# Nanobody mutations against an Aureimonas pseudogalii acetyltransferase

The target was a GNAT superfamily N-acetyltransferase from Aureimonas pseudogalii. The site combined a helical surface, mixing charged and hydrophobic side chains, with a neighbouring strand. The binder was a 115-residue nanobody, numbered here sequentially rather than by an antibody scheme. All structures and binding outcomes below were computed, not measured.

Target: MSPLVDKEASMNGTTTTLGHVDLSTAATSSETLEADGLLTSKLRIVRITTREGILRAIEIGREFHAESRYGYIPFSEAKFVRAYERLLTRPDTTLGVIVERKGEIVGVMGAEIGDYFLGTGCPIATNYFIYVSGKLRRTVLGGRIALKLMRLFIDWAKANGAHELNVHVTSGIHPAQTDKFMKRLGLQPYGGNYVIKFQS

Starting nanobody: QVQLQESGGGLVQAGGSLRLSCAASGSLDGFYSMTWYRQAPGKQREWVATMYTSGIPIYASSVEGRFTLSRDNAKNTVYLQMNSLKPEDTAVYYCNLVINNRNYWGQGTQVTVSS

Backbone model:
Amino acid sequence: MSPLVDKEASMNGTTTTLGHVDLSTAATSSETLEADGLLTSKLRIVRITTREGILRAIEIGREFHAESRYGYIPFSEAKFVRAYERLLTRPDTTLGVIVERKGEIVGVMGAEIGDYFLGTGCPIATNYFIYVSGKLRRTVLGGRIALKLMRLFIDWAKANGAHELNVHVTSGIHPAQTDKFMKRLGLQPYGGNYVIKFQS
Amino acid sequence: QVQLQESGGGLVQAGGSLRLSCAASGSLDGFYSMTWYRQAPGKQREWVATMYTSGIPIYASSVEGRFTLSRDNAKNTVYLQMNSLKPEDTAVYYCNLVINNRNYWGQGTQVTVSS
């Protein structure tokens, strides 16, 4: 069985907004850490455990979709909700969170742990998406949120027995800065995506 | 081998506060997660909150804004501060620690919130 969603959904790229923020200098000193704490003190990371939680995430999911290279494709709320119902029915192998700041949803992350489709016994953590609102894209706060979401994904994967963690970066949003950010977290690039779009 | 001891439970009126503690008998170095669960009579065990190695906490929507996780590494203890308690929070609260691919559980501590 492939991941929670069809191949297209499991192949959805991870988008990080940290391409606009140079994280190589972030959190490198105690002053930076204190500033980070003050900057993020109003953030709430809330796990999606109800259908209402999925519905609350629709608009930030729409925002992510619109910015991705797939933005030319009409967004489907019904498919979004159906694809992420597994956050409710499989809480041991999925994780979905929203990030709230002052009542506004500013970030979202969804992920699962499952088998590689040709094998067993080697659980792999894979993201559905990791996204920070475009409103925060060129800000230190946006960078801090993305770092928190990636760290949470890594920690959750370890705690749930994942053998490895895969981040798919196929959205087309700032791939070079995304690559730098991922490498700083210790991820290694293993290939990429090549695309040809047929005229229609 | 790690042993967990929960404490801090008790009887409290609605709107009150309690602070639960989960003390580990050994170092928490290398832990992956520390989780609080709760189980009310006749109900399935419910996940409440988890703190991961990085110190990032996540909460169930039913407790978000009212409960806060924190950790004291020197004492190998995790705390669950419970504010604005409701009768629906009445349950036995269990601490779970994942370290080195193994799960450790405490014995549970009773929290009772009277209306």

Initially, the nanobody's Tyr32, Tyr52, Ser54 and Ile56 faced the target's helical stretch from Lys148 to Ala159. Its Trp47 and Glu64 met the strand from Arg44 to Arg47, and its Ile58 bridged the two. Each variant was compared with the baseline, meaning the best design up to that point.

## CDR2 against the helix

Carrying Tyr52→Arg + Ile58→Ser, the binder was predicted to attach far less firmly. Tyr52 had rested against the target's Leu152, Asp155, Trp156 and Ala159, and Ile58 against Ile45 and Leu152. The variant had no reliable pose, so its contacts were unknown. Putting charged and polar groups on this largely hydrophobic patch was a plausible cause.

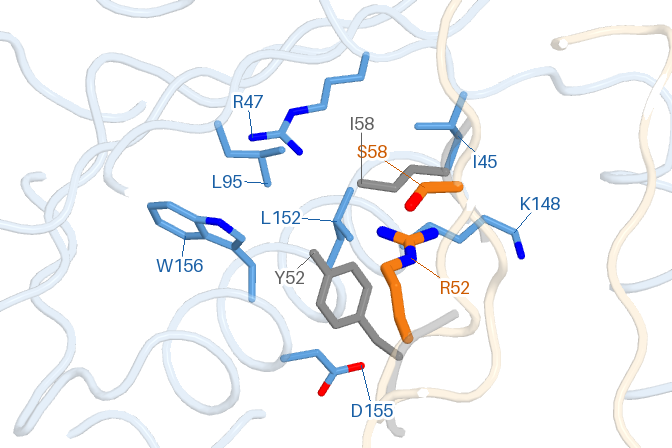
Tyr52→Arg + Ile58→Ser overlaid on the earlier pose near target Ile45, Leu152 and Trp156, with old side chains gray, new ones orange and target residues blue. Only one of the repeated predictions is pictured each time, with dashes for its possible hydrogen bonds; only those that persist from model to model count as bonds in the text.

Tyr52→Phe + Thr53→Tyr + Ser54→Arg yielded a much looser predicted binder, with no dependable placement. Phenylalanine kept the ring at 52, and Thr53 had only grazed the target's Asp155. Ser54, however, had hydrogen-bonded to Asp155 through both backbone and side chain. An arginine there may have been too long, and repelled by the target's nearby Arg151.

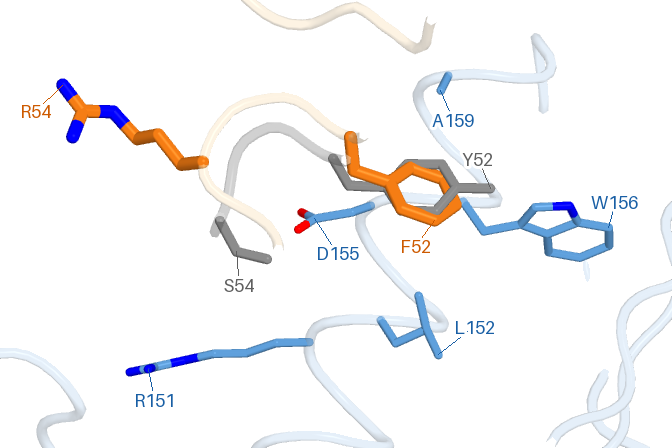
Tyr52→Phe and Ser54→Arg beside target Arg151, Asp155 and Trp156.

## CDR3 at the margin

For the Asn100→Gly + Asn101→Gly + Asn103→His variant, the computed affinity improved, and it became the baseline. None of these CDR3 positions held a steady target contact before or after, although framework Thr68 gained a hydrogen bond to the target's Arg44. Glycine permits backbone shapes that other residues resist, so the loop may have relaxed, but local contacts did not explain the gain.

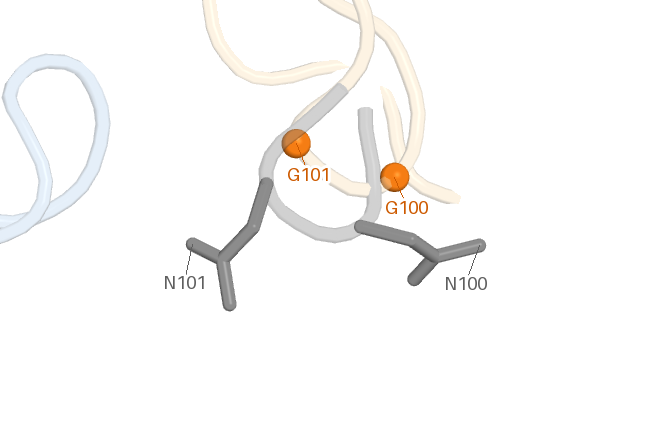
Asn100→Gly and Asn101→Gly, with no target residue near enough to draw.

## Between helix and strand

What Tyr52→His + Tyr59→Ile did to predicted binding was reduce it sharply, leaving the pose unresolved. Histidine offered a smaller, more polar ring to the target's Leu152 and Trp156. Tyr59 had lain against the target's Arg44 while its backbone hydrogen-bonded to those of Ile45 and Arg47, as paired strands do. Isoleucine could in principle keep those bonds, but lacked a flat face for the arginine.

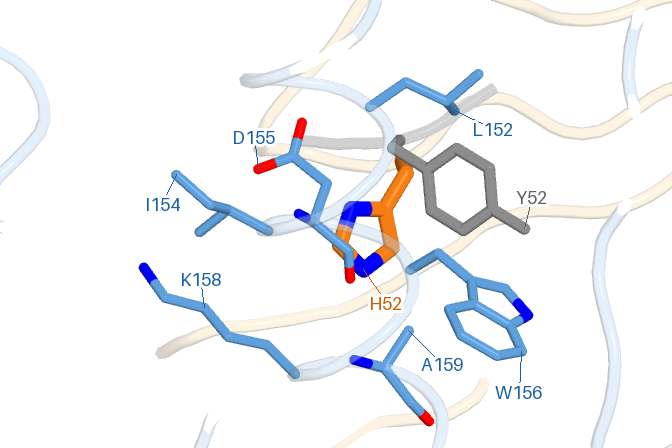
Tyr52→His overlaid on the earlier pose among target Leu152, Asp155 and Trp156.

For modelled binding, Tyr52→Thr + Ile58→Arg + Tyr59→Val was very harmful, and no convincing complex emerged. Two aromatic rings disappeared, one from the helix and one from the strand. The mutation at 58 also introduced a positive charge where isoleucine had covered the target's Ile45 and Leu152, close to Arg47. Any of these could have contributed.

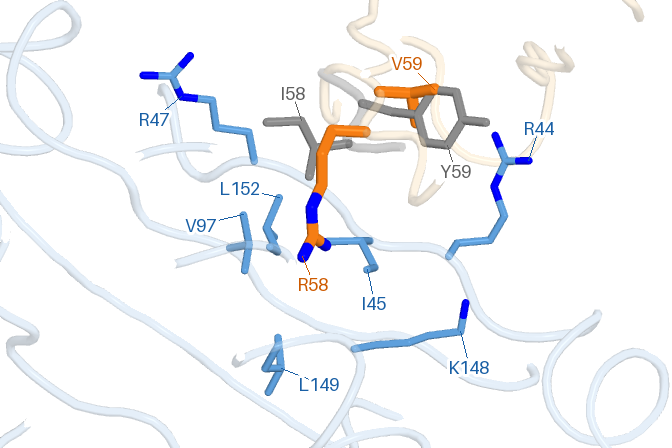
Ile58→Arg and Tyr59→Val overlaid on the earlier pose near target Arg44, Ile45, Arg47 and Leu152.

With Ser33→Trp + Tyr52→Val + Ile56→Trp, the result was a far looser predicted binder than the baseline, without a trustworthy pose. Ser33 had just brushed the target's Ala159, and Ile56 had fitted against Lys148, Arg151 and Leu152. Tryptophans may have crowded both spots, while valine probably could not cover the surface that Tyr52 had.

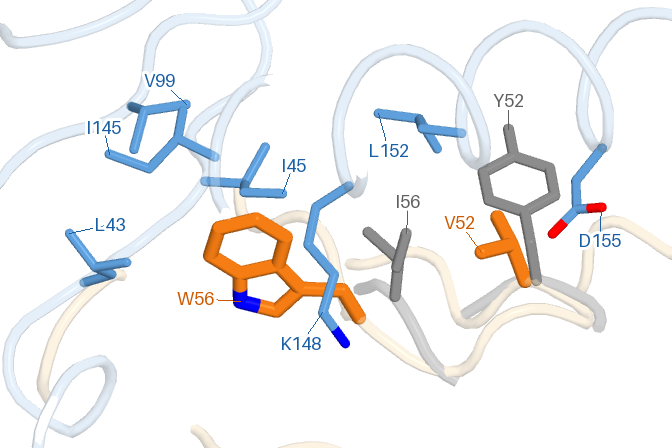
Ile56→Trp and Tyr52→Val near target Lys148, Leu152 and Asp155.

Carrying Ile58→Val, the binder was expected to attach more firmly, and this mutation was carried forward. Valine kept the contacts with the target's Ile45 and Leu152 and added one with Arg47. Reaching an extra residue with one carbon fewer suggested that the nanobody had settled closer to the strand, while keeping a hydrophobic, branched side chain there.

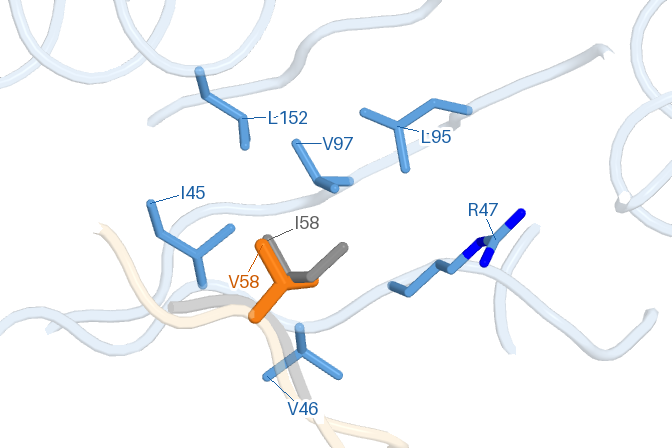
Ile58→Val next to target Ile45, Arg47 and Leu152.

Tyr52→Phe + Thr53→Ser + Pro57→Lys yielded a much looser binder in the prediction. Phe52 still met the target's Leu152, Asp155 and Trp156, but not Ala159. Ser53 lost threonine's light touch on Asp155, and Lys57 skimmed Ile45 as proline had. Elsewhere, the binder's Val98 gained contact with Asn160, but its Tyr59 lost its packing on the target's Arg44, and its Phe67 lost a backbone hydrogen bond to that residue. Removing the rigid proline may have unsettled the strand side, although the missing tyrosine hydroxyl could also have mattered.

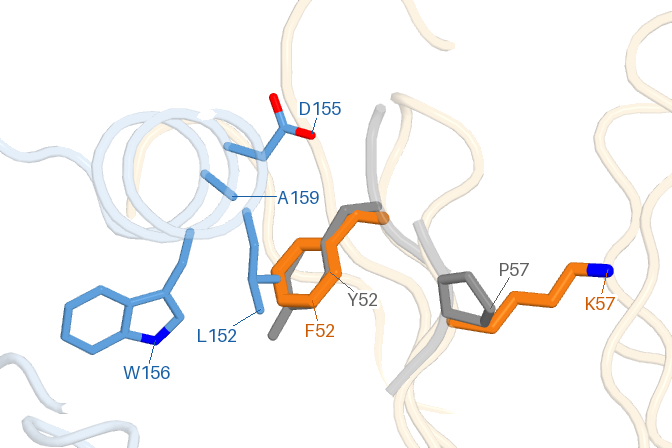
Tyr52→Phe and Pro57→Lys, with target Leu152, Asp155, Trp156 and Ala159.

## The loops around the helix

For the Gly100→Asn variant, the predicted affinity declined. Neither residue contacted the target steadily, so the effect was presumably one of loop shape. Because this reversed just one of the earlier CDR3 mutations, it showed that Gly100 contributed in its own right.

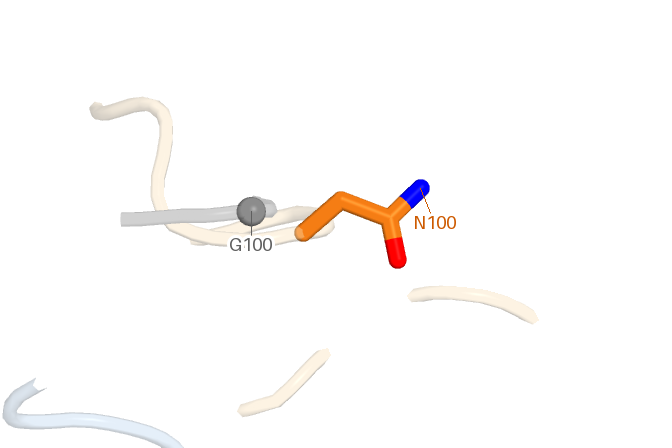
Gly100→Asn, with no target residue within drawing distance.

What Tyr32→Val + Ser54→Phe + Pro57→Ile did to computed binding was cut it severely, and the binder could not be placed with confidence. Tyr32 had leaned on the target's Lys158 and Ala159, and Pro57 had lightly touched Ile45. Phenylalanine at 54 could not reproduce serine's side-chain hydrogen bond to Asp155, and may have crowded that carboxylate.

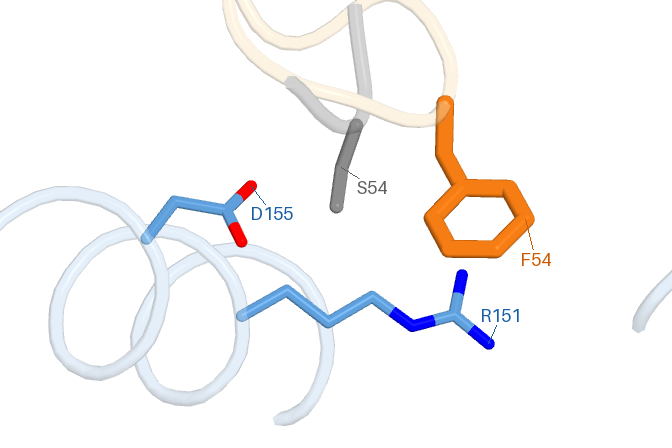
Ser54→Phe beside target Arg151 and Asp155.

For predicted binding, Phe31→Thr was essentially inconsequential, and the baseline stayed. Phe31 in CDR1 had made no lasting contact, whereas threonine sat against the target's Asp155, Lys158 and Ala159. A small polar residue seemed to fit this charged end of the helix, yet the added contacts alone brought no clear advantage.

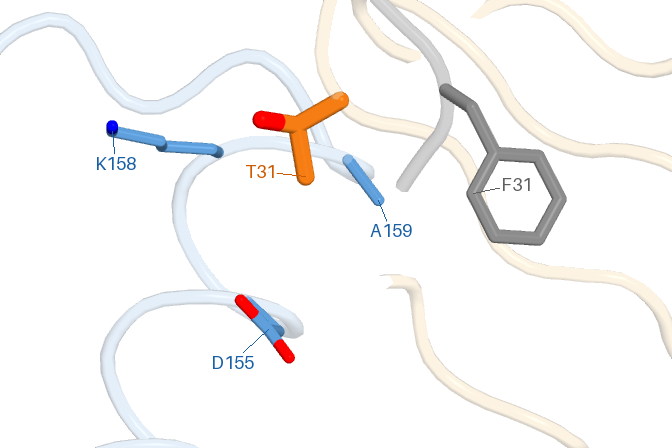
Phe31→Thr near target Asp155, Lys158 and Ala159, with the old binder overlaid on the new pose.

## The two flanks of CDR2

With Tyr52→Gly + Tyr59→Asn, the modelled binder was far looser than the baseline and had no credible pose. Glycine left no side chain to cover the target's Leu152 and Trp156, and asparagine replaced the ring against Arg44 with a short amide. Both halves of the interface probably lost packing together.

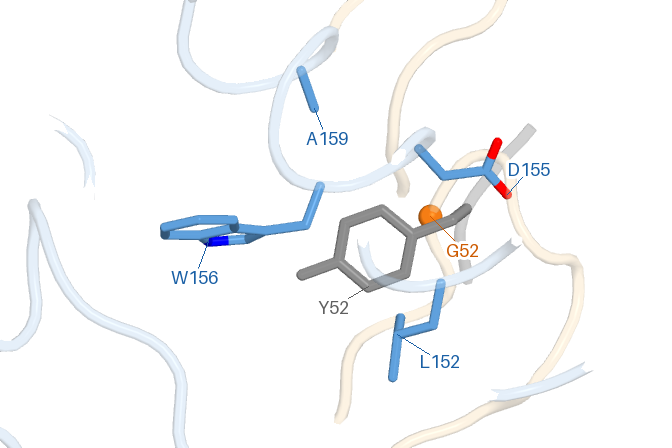
Tyr52→Gly overlaid on the earlier pose by target Leu152, Asp155, Trp156 and Ala159.

Carrying Ile56→Asn + Val58→Ile, the binder was predicted to attach much less firmly, with its position uncertain. Restoring Ile58 undid an earlier gain, but that residue had previously supported a defined complex, making Asn56 the likelier cause of so large a drop. Ile56 had lain against the target's Leu152, Lys148 and Arg151. Lysine and arginine have hydrocarbon stems, which may explain why a nonpolar neighbour suited them.

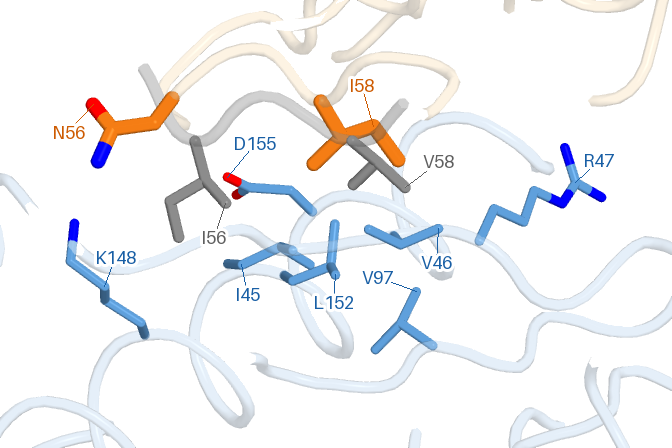
Val58→Ile and Ile56→Asn near target Ile45, Arg47, Lys148 and Leu152.

## CDR1 and the end of the helix

Tyr32→Trp + Ser54→Tyr + Val98→Ile yielded a far looser predicted binder, again without a settled pose. All three mutations added bulk: at 32 beside the target's Lys158 and Ala159, at 54 against Asp155, and at 98, where valine had only grazed Ala159. Crowding was a reasonable guess, consistent with the other large residues tried at 54.

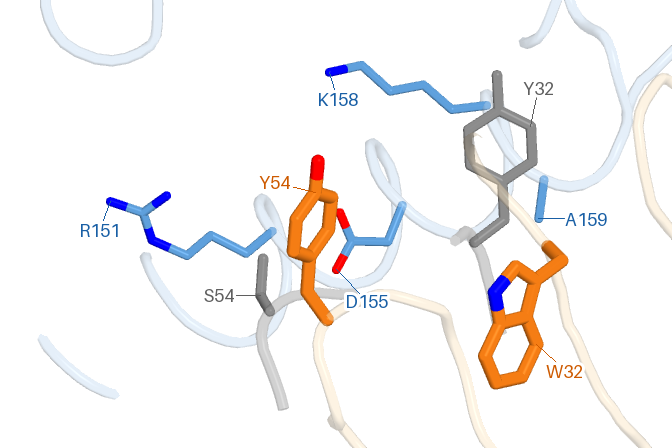
Ser54→Tyr and Tyr32→Trp near target Arg151, Asp155, Lys158 and Ala159.

For the Phe31→Thr + Ser33→Ala variant, the computed affinity improved greatly, and it became the baseline. Thr31 again met the target's Asp155, Lys158 and Ala159, while Ala33 brushed Ala159 just as serine had. Since Phe31→Thr alone had changed little, Ser33→Ala made the difference, either independently or together with Thr31. Dropping a hydroxyl near the target's Ala159 methyl group may have helped, but the contacts did not account for the size of the gain.

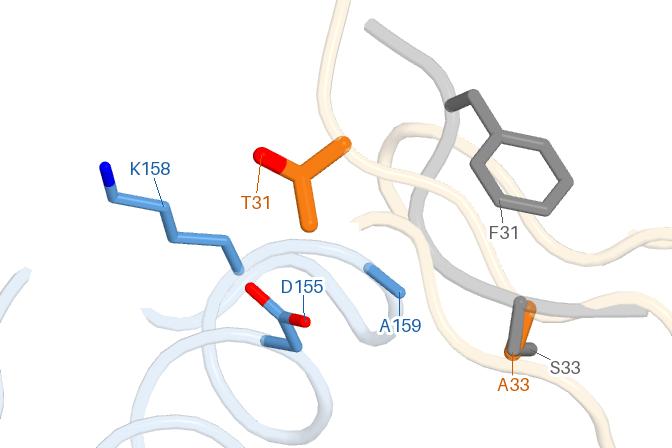
Phe31→Thr + Ser33→Ala near target Asp155, Lys158 and Ala159, with the old binder overlaid on the new pose.

## The whole interface

The best design carried Phe31→Thr + Ser33→Ala + Ile58→Val + Asn100→Gly + Asn101→Gly + Asn103→His. It was predicted to bind far better than the starting nanobody, with a confidently modelled interface.

Final nanobody: QVQLQESGGGLVQAGGSLRLSCAASGSLDGTYAMTWYRQAPGKQREWVATMYTSGIPVYASSVEGRFTLSRDNAKNTVYLQMNSLKPEDTAVYYCNLVIGGRHYWGQGTQVTVSS

In this complex, Gly100 and Gly101 both formed backbone hydrogen bonds with the target's Ala159, which had not been steady features when the glycines first appeared. The binder's Val98 lay against Ala159 and Asn160. Its Glu64, originally salt-bridged to Arg44, now packed against Arg44 and Val46 and sat near the target's like-charged Glu100, a possible liability.

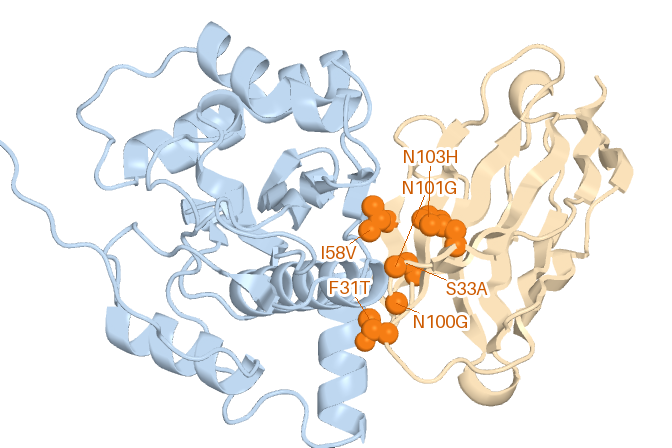
The final complex, with the target pale blue, the binder pale orange and side chains that differ from the start as orange spheres.

## What this target wants from a binder

Along the helix, the predictions favored Tyr52 over the target's Leu152 and Trp156, a small hydrogen-bonding Ser54 at Asp155, and an aliphatic Ile56 beside Lys148 and Leu152. Along the strand, they favored a compact hydrophobic Val58, with Tyr59 covering Arg44 and pairing its backbone with Ile45 and Arg47, supported by framework Trp47 and Phe67. Around the target's Ala159, they favored small residues: Thr31 together with Ala33, and glycine at 100, accompanied by another at 101.

They disfavored variants that replaced Tyr52, Pro57 or Tyr59, put bulk at 33 or 54, or placed polar side chains at 56 or 58. Those mutations always came in combinations, so their individual costs remained uncertain. Overall, the predictions favored keeping the aromatic core of CDR2 and trimming side chains around it.